Designing a minibinder against the replication protein A 14 kDa subunit

The surface our binder covers, on the replication protein A 14 kDa subunit of Pomacea canaliculata, is mostly one face of a helix, lined with alanines, methionines and tyrosines. Neighbouring loops and strands add phenylalanines and a few charged side chains. The binder, 93 residues long, lies against this surface mainly through its third and fourth helices.

Target sequence: MNSNSSRHRINAALMPKYHGRQVCLLGKAKDVDPNGTYFTLTSSDGRDVRITLNEPLSEYVAGLTEVHGVVQGNSIICDNYVLFSEEASNKFDMVLYNQAVEMMEKAADYYIQGVEQE

Starting binder sequence: SEWEEKIKKYISSLPKDLDAILSSEKISKSDIKRLKNFADEVLKKLKDEAKKDPKVKIFYNLVKIIKRMIEKSGEYDKEAFRIQFGPIFEGFI

Predicted complex (target, then binder):
């Protein structure tokens, strides 16, 4: 049975539950550090999350961005990220995405086997 | 009880339907229509029980979200579709 850590698309509100685990956080990137060592990701629930990079950014980061990394406190230590085109970003429904994230977490409590029973 | 078993069967079959659609070269209009009709059928069956049982209500709301995602899928290329449906697709694998 695979680890639950491989399927953790979350929003910022879920980060405390996933501390120390590898997650996928999708959001809108902004406020890139001038030295390229961190940026802010506005999560699908509207909360801002610090994304810390292990190596300085080599490209401009803005807009719809998917971050894969480990939750550490109030930040994510980024393993890698995916930037999306402006066209994909314009078609993307962040509200619907966030509803899916939250509902899948609730469904996991009742219908998907795991260790996160309440 | 009998609703929990019905819901478990729906949940177990849903990732296969989504994975098959995402694995194809094209997402057909007939696939979209079939999935929407299935979602509507499930919503009708669950409507009254969802008012009574919070566990059923959670699943009812999940199917509503899935239906909305299916309705938007004809507007996406494959990459955008996968991102939008990511929580559903990856949550059931």
């Amino acid at each position: 049975m695979n680890s639950n850590s491989s399927r953790h698309r979350i929003n910022a509100a879920l980060m405390p539950k996933y501390h120390g685990r590898q997650v996928c956080l999708l959001g809108k990137a902004k406020d890139v550090d001038p030295n390229g060592t961190y940026f802010t990701l506005t999560s699908s629930d509207g909360r801002d999350v610090r994304i810390t990079l292990n190596e300085p950014l080599s490209e401009y980061v803005a807009g719809l961005t998917e971050v894969h990394g480990v939750v550490q406190g109030n930040s994510i230590i980024c393993d890698n990220y995916v930037l999306f085109s402006e066209e994909a970003s314009n078609k993307f429904d962040m509200v619907l995405y966030n509803q899916a994230v939250e509902m899948m977490e609730k469904a996991a409590d009742y219908y998907i086997q795991g260790v996160e029973q309440e | 009880s009998e609703w929990e078993e019905k819901i478990k069967k729906y949940i177990s079959s849903l990732p296969k339907d989504l994975d098959a659609i995402l694995s194809s070269e094209k997402i057909s209009k007939s696939d979209i229509k079939r999935l929407k009709n299935f979602a509507d059928e499930v919503l009708k069956k669950l409507k009254d029980e969802a008012k009574k049982d919070p566990k059923v209500k959670i699943f009812y709301n999940l199917v509503k979200i899935i239906k909305r995602m299916i309705e938007k899928s004809g507007e996406y290329d494959k990459e955008a579709f996968r991102i939008q449906f990511g929580p559903i697709f990856e949550g059931f694998i």

Every structure and binding effect here is computed, and none is measured. All substitutions are in the binder, and each round starts from the best design so far.

1. On this prediction, leucine in place of both Lys55 and Ile83 would make binding weaker. Lys55 rests against target Tyr110 and makes a backbone hydrogen bond to Tyr111, while Ile83 meets target Phe84 and Phe92. The variant cannot be placed reliably on the target, and the two effects cannot be separated. The starting design stays.

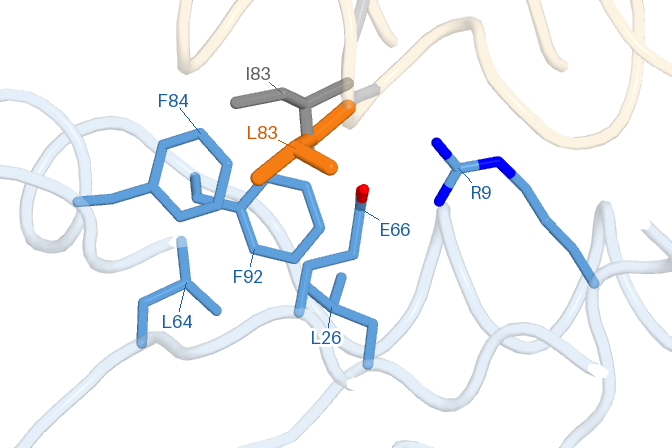
Leucine in place of Ile83 near target Phe84 and Phe92, with the old side chain gray, the new one orange and target residues blue. Here and below, any dashes link polar atoms that lie close in one sampled model; only those that persist from model to model count as bonds in the text.

2. Leucine in place of Ile11 is a predicted regression from the starting design. Ile11, in the first helix, lies against target Tyr111. Leucine has the same size but branches differently, so shape may matter here, although there is no dependable model of the new complex to confirm it. Ile11 stays.

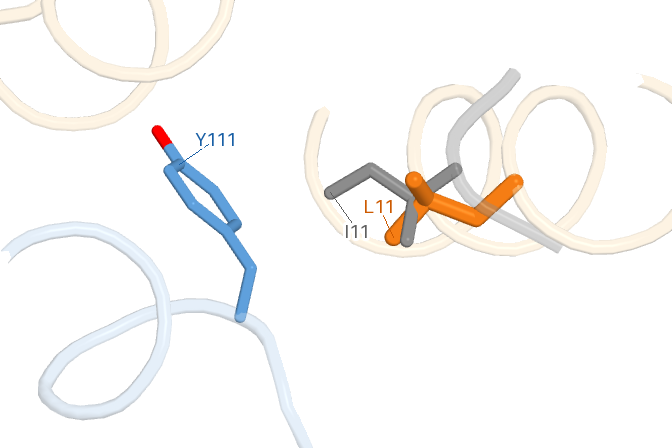
Leucine in place of Ile11, beside target Tyr111.

3. Tryptophan in place of both Ile83 and Pro87 yields what is predicted to be a looser binder. Both sit in the fourth helix, where Pro87 nestles among target Arg9, Tyr97, Ala100 and Val101. The variant's position is uncertain, but two bulky rings plausibly crowd this closely fitted surface. Neither is kept.

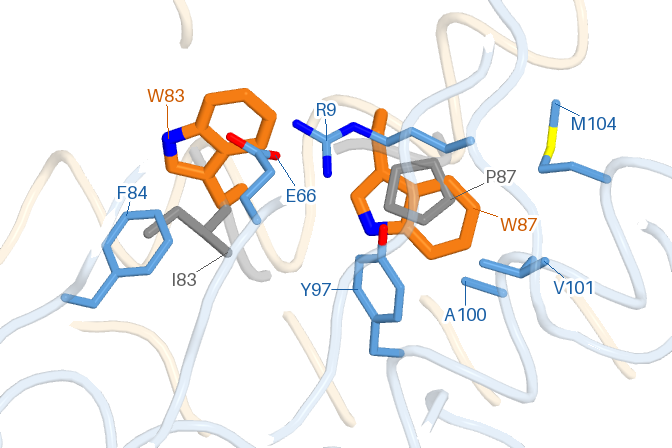
Tryptophan in place of Ile83 and Pro87, overlaid on the earlier design's pose, near target Arg9, Phe84 and Tyr97.

4. If you put phenylalanine in place of Gly91, predicted binding goes up. Glycine, in the fourth helix, only grazes target Met104 and Ile112, whereas the new ring presses against both and against Ala108. It probably helps by covering a nonpolar patch that glycine leaves open. Elsewhere, binder Val56 gains a backbone hydrogen bond to target Tyr111, and binder Met69 loses touch with target Ala100. Phe91 is carried forward.

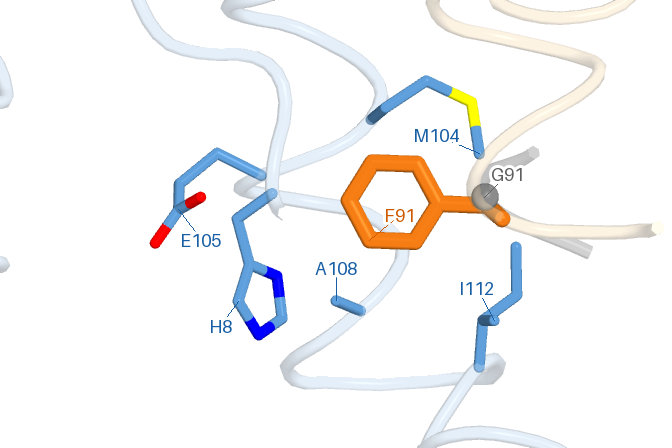
Phenylalanine in place of Gly91, near target Met104, Ala108 and Ile112.

5. With leucine in place of Gln84, modelled binding is better than that of the best design so far. This fourth-helix glutamine touches target Phe92 and Asp93 and hydrogen-bonds to the Asp93 backbone. Leucine instead lies against target Phe92 and Tyr97, and binder Tyr76 picks up a bond to that backbone and a contact with target Phe92. A nonpolar side chain seems to suit the two rings, enough to offset some lost contacts with target Tyr111 and Ile112. Leu84 is kept.

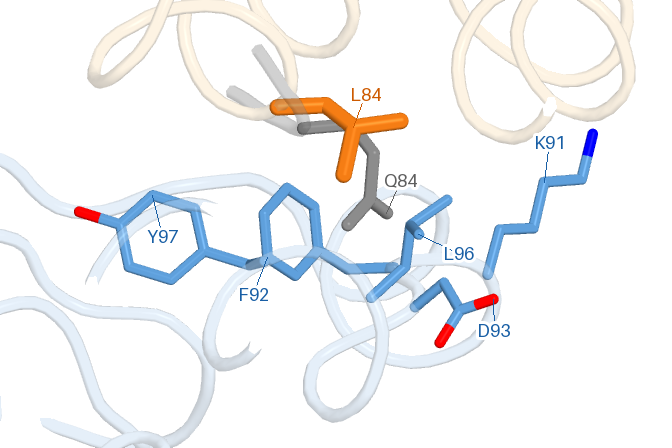
Leucine in place of Gln84, near target Phe92, Asp93 and Tyr97.

6. Phenylalanine in place of Lys8, with leucine in place of Lys55, is predicted to hurt binding badly. Lys8 has no lasting contact with the target, while Lys55 makes its backbone hydrogen bond to target Tyr111. No credible complex emerges. Leu55 is shared with round 1, which makes it a suspect, though a backbone bond alone does not explain a need for lysine. The pair is dropped.

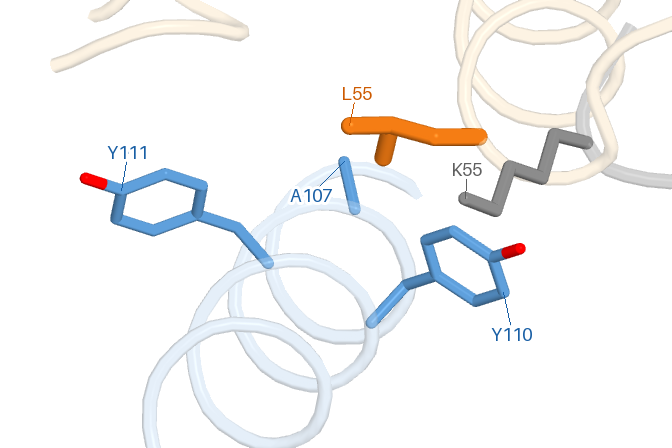
Leucine in place of Lys55, near target Ala107, Tyr110 and Tyr111.

7. On this prediction, leucine in place of Lys55 and tyrosine in place of Phe59 would make binding much weaker. Phe59, a turn from Lys55 in the third helix, has no steady partner on the target at this stage, and the variant's contacts are unresolved. Suspicion of Leu55 grows, but the added hydroxyl could also be costly. Neither is kept.

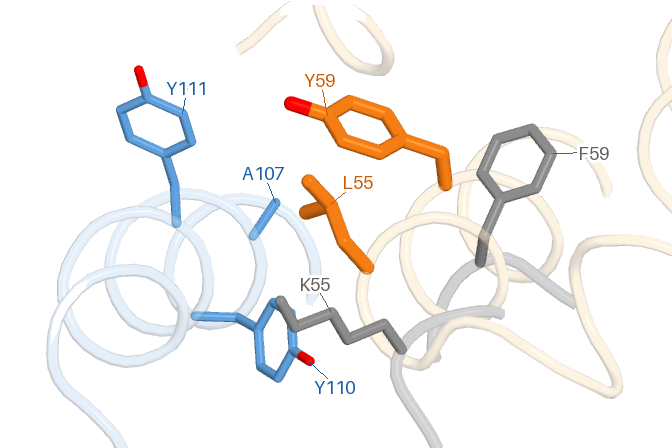
Leucine in place of Lys55 and tyrosine in place of Phe59, near target Ala107, Tyr110 and Tyr111.

8. Isoleucine in place of Glu75 is a large predicted regression from the best design so far. Glu75 ends the third helix and only brushes target Lys91, too little contact to explain the loss. Its charge may matter, or a beta-branched residue may disturb the turn that follows, but the variant gives no trustworthy structure to check. Glu75 stays.

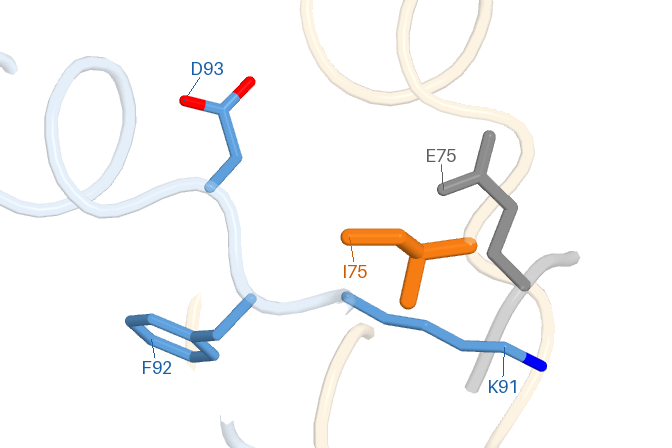
Isoleucine in place of Glu75, overlaid on the earlier design's pose, near target Lys91, Phe92 and Asp93.

9. Arginine in place of Leu84 yields a far looser binder in the prediction. Leucine lies against target Phe92 and Tyr97, and with arginine the binder finds no convincing position. Burying a charge beside those rings is probably costly, which agrees with leucine also outperforming polar glutamine here. Leu84 stays.

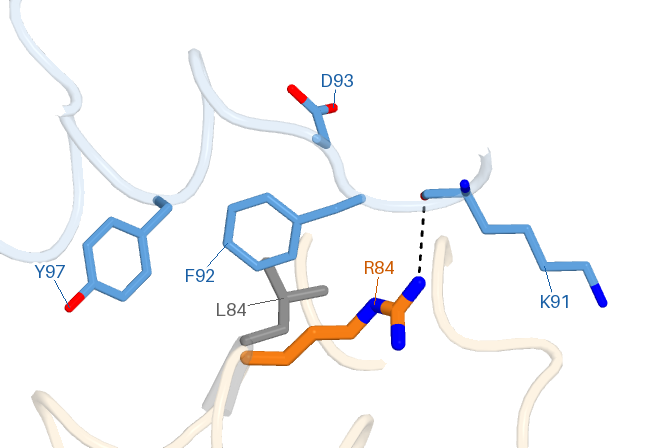
Arginine in place of Leu84, near target Phe92, Asp93 and Tyr97.

10. If you put alanine in place of Ile65, expected binding goes down sharply. From the middle of the third helix, Ile65 spans target Gln99, Ala100 and Met103. The variant's arrangement is uncertain, but a lone methyl group would likely leave a gap in the centre of the interface. Ile65 is retained.

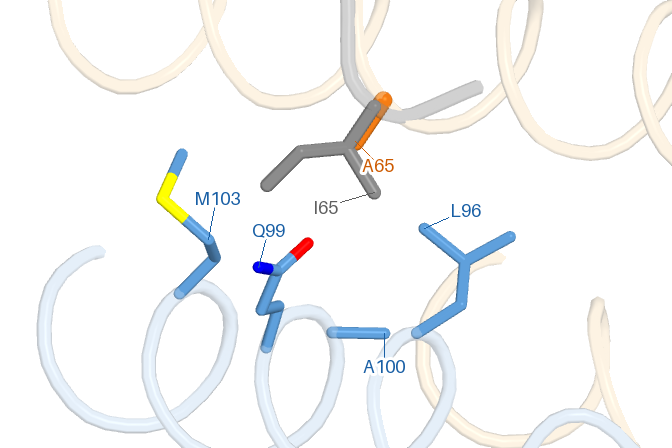
Alanine in place of Ile65, near target Gln99, Ala100 and Met103.

11. With aspartate in place of Gly86, computed binding is far worse than that of the best design so far. Gly86, in the fourth helix, just reaches target Arg9. An acid beside an arginine might promise a salt bridge, yet no well-defined complex results. There may be too little room for a side chain, or the charge may repel binder Glu90 a turn away. Gly86 stays.

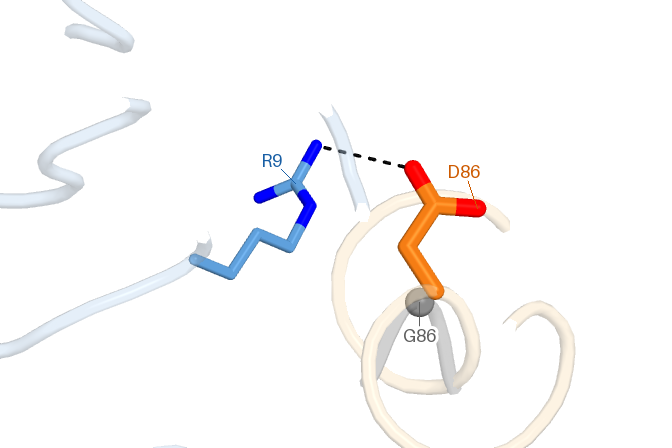
Aspartate in place of Gly86, beside target Arg9.

12. Glutamate in place of Ile58 is predicted to hurt binding. The third-helix isoleucine touches target Ala107 and Tyr110, whereas glutamate keeps only Tyr110. The salt bridge from binder Lys72 to target Asp93 also disappears. A carboxylate is presumably a poor cover for this nonpolar spot, and Ile58 stays.

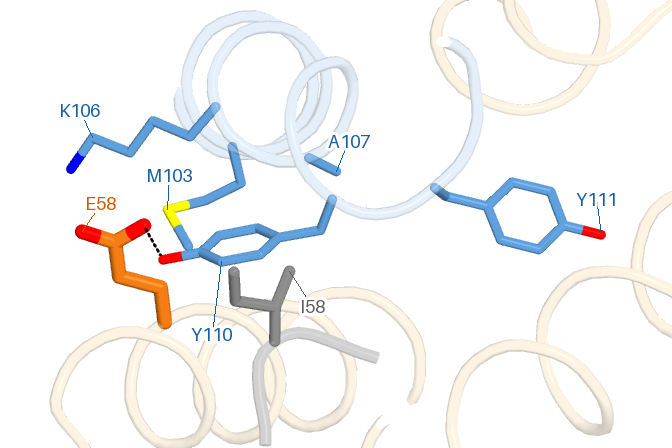
Glutamate in place of Ile58, near target Lys106, Ala107 and Tyr110.

13. On this prediction, phenylalanine in place of Lys8 and leucine in place of Ala80 would make binding much stronger. Ala80, in the fourth helix, scarcely reaches target Phe92, while leucine settles against both Phe92 and Ala88. Phe8 makes no consistent target contact, so the added nonpolar packing is the more visible explanation, although neither substitution is tested alone. Binder Phe59 and Glu79 also gain contacts with target Ala107 and Phe84 respectively, and binder Glu90 hydrogen-bonds to the backbone of target Arg9. The Lys72 salt bridge is lost here too, suggesting that it is dispensable. Both substitutions are carried forward.

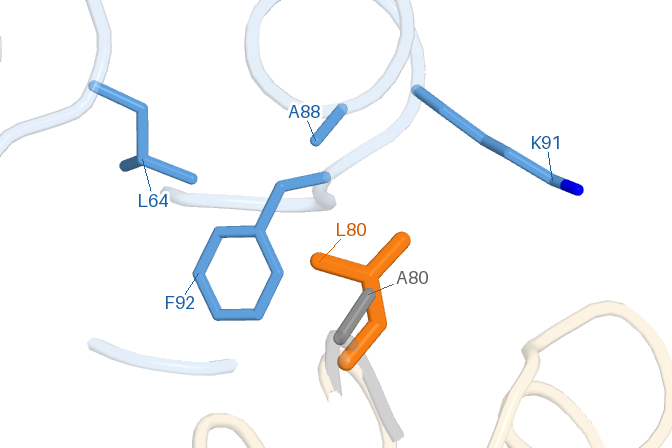
Leucine in place of Ala80, near target Ala88 and Phe92.

14. Proline in place of Glu25, with leucine in place of Ile83, is a predicted improvement on the best design so far. Position 25 lies in a loop and holds no target contact before or after. Leu83 meets target Leu26, Phe84 and Phe92 just as isoleucine does, so the contacts do not explain the gain. Proline may stiffen the loop, or leucine may fit more snugly. Leu83 is at least tolerated here, which again points to Leu55 in round 1. Both substitutions are kept.

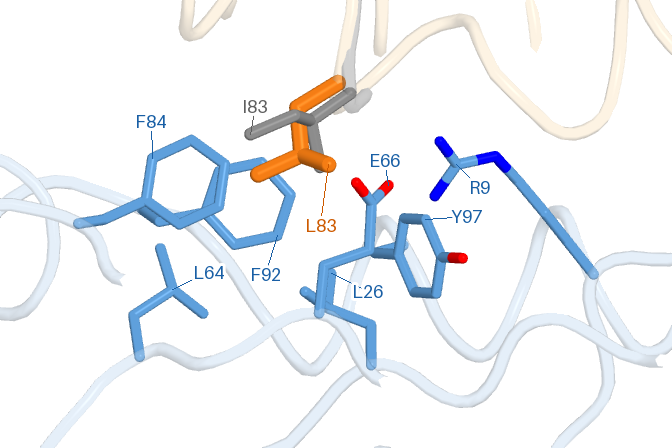
Leucine in place of Ile83, near target Leu26, Phe84 and Phe92.

15. Aspartate in place of Phe8 and valine in place of Glu79 yield a binder predicted to be far looser. Phe8 now skims target Tyr111 and Val115, and Glu79 leans on target Phe84. The new contacts cannot be assigned. A charge near nonpolar residues, or valine's reluctance to sit in a helix, could each be responsible. Both are dropped.

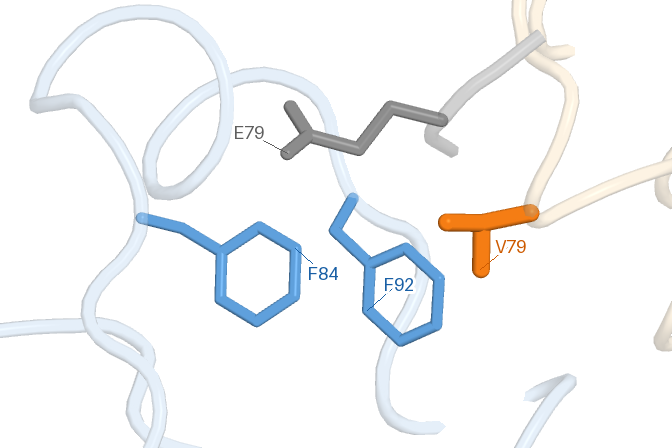
Valine in place of Glu79, overlaid on the earlier design's pose, near target Phe84 and Phe92.

16. If you put phenylalanine in place of Ile58 and methionine in place of Tyr76, predicted binding falls steeply. Ile58 fits against target Lys106, Ala107 and Tyr110. Tyr76, in a loop, touches target Phe92 and hydrogen-bonds to the backbone of Lys91 and Asp93. Without a secure model of the variant, we can only infer that phenylalanine may be too bulky, or that methionine cannot stand in for tyrosine's ring and hydroxyl. Neither is kept.

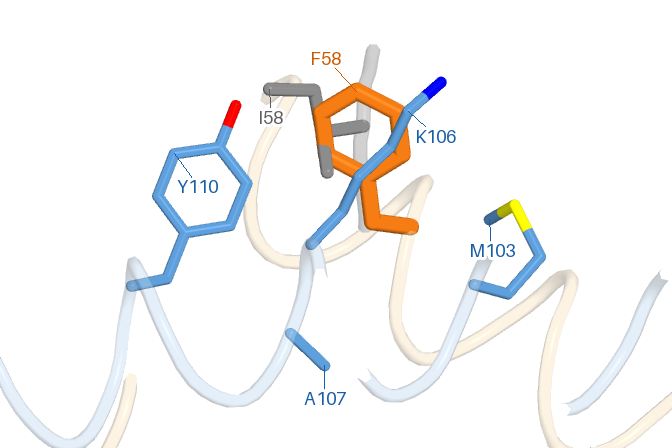
Phenylalanine in place of Ile58, near target Lys106, Ala107 and Tyr110.

The best design overall comes from round 14 and is predicted to bind far better than the start. It carries Phe8, Pro25, Leu80, Leu83, Leu84 and Phe91.

Final binder sequence: SEWEEKIFKYISSLPKDLDAILSSPKISKSDIKRLKNFADEVLKKLKDEAKKDPKVKIFYNLVKIIKRMIEKSGEYDKELFRLLFGPIFEFFI

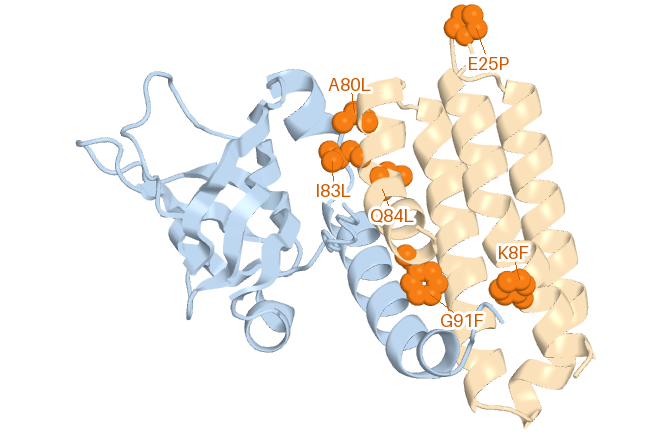
The whole final complex, with the target pale blue, the binder pale orange and the side chains that differ from the start as orange spheres.

Against this target, the predictions favor well-fitted nonpolar side chains on two binder helices. On the fourth, that means leucines at 80, 83 and 84 around target Phe92, and phenylalanine at 91 over target Met104, Ala107 and Ala108. Of these, only 84 and 91 are supported by single substitutions. On the third, it means isoleucine at 58 and 65, which with Leu62 and Met69 cover the target helix from Leu96 to Tyr110. The favored design also keeps polar anchors: binder Tyr76 on the backbone of target Lys91 and Asp93, and binder Glu90 on target Arg9.

The predictions disfavor glutamate at binder position 58, alanine at 65, isoleucine at 75, arginine at 84 and aspartate at 86. Paired substitutions argue less directly against leucine at 55, tryptophans at 83 and 87, aspartate at 8 with valine at 79, and phenylalanine at 58 with methionine at 76. Overall, they favor filling open nonpolar patches while keeping new charges out of the packed surface.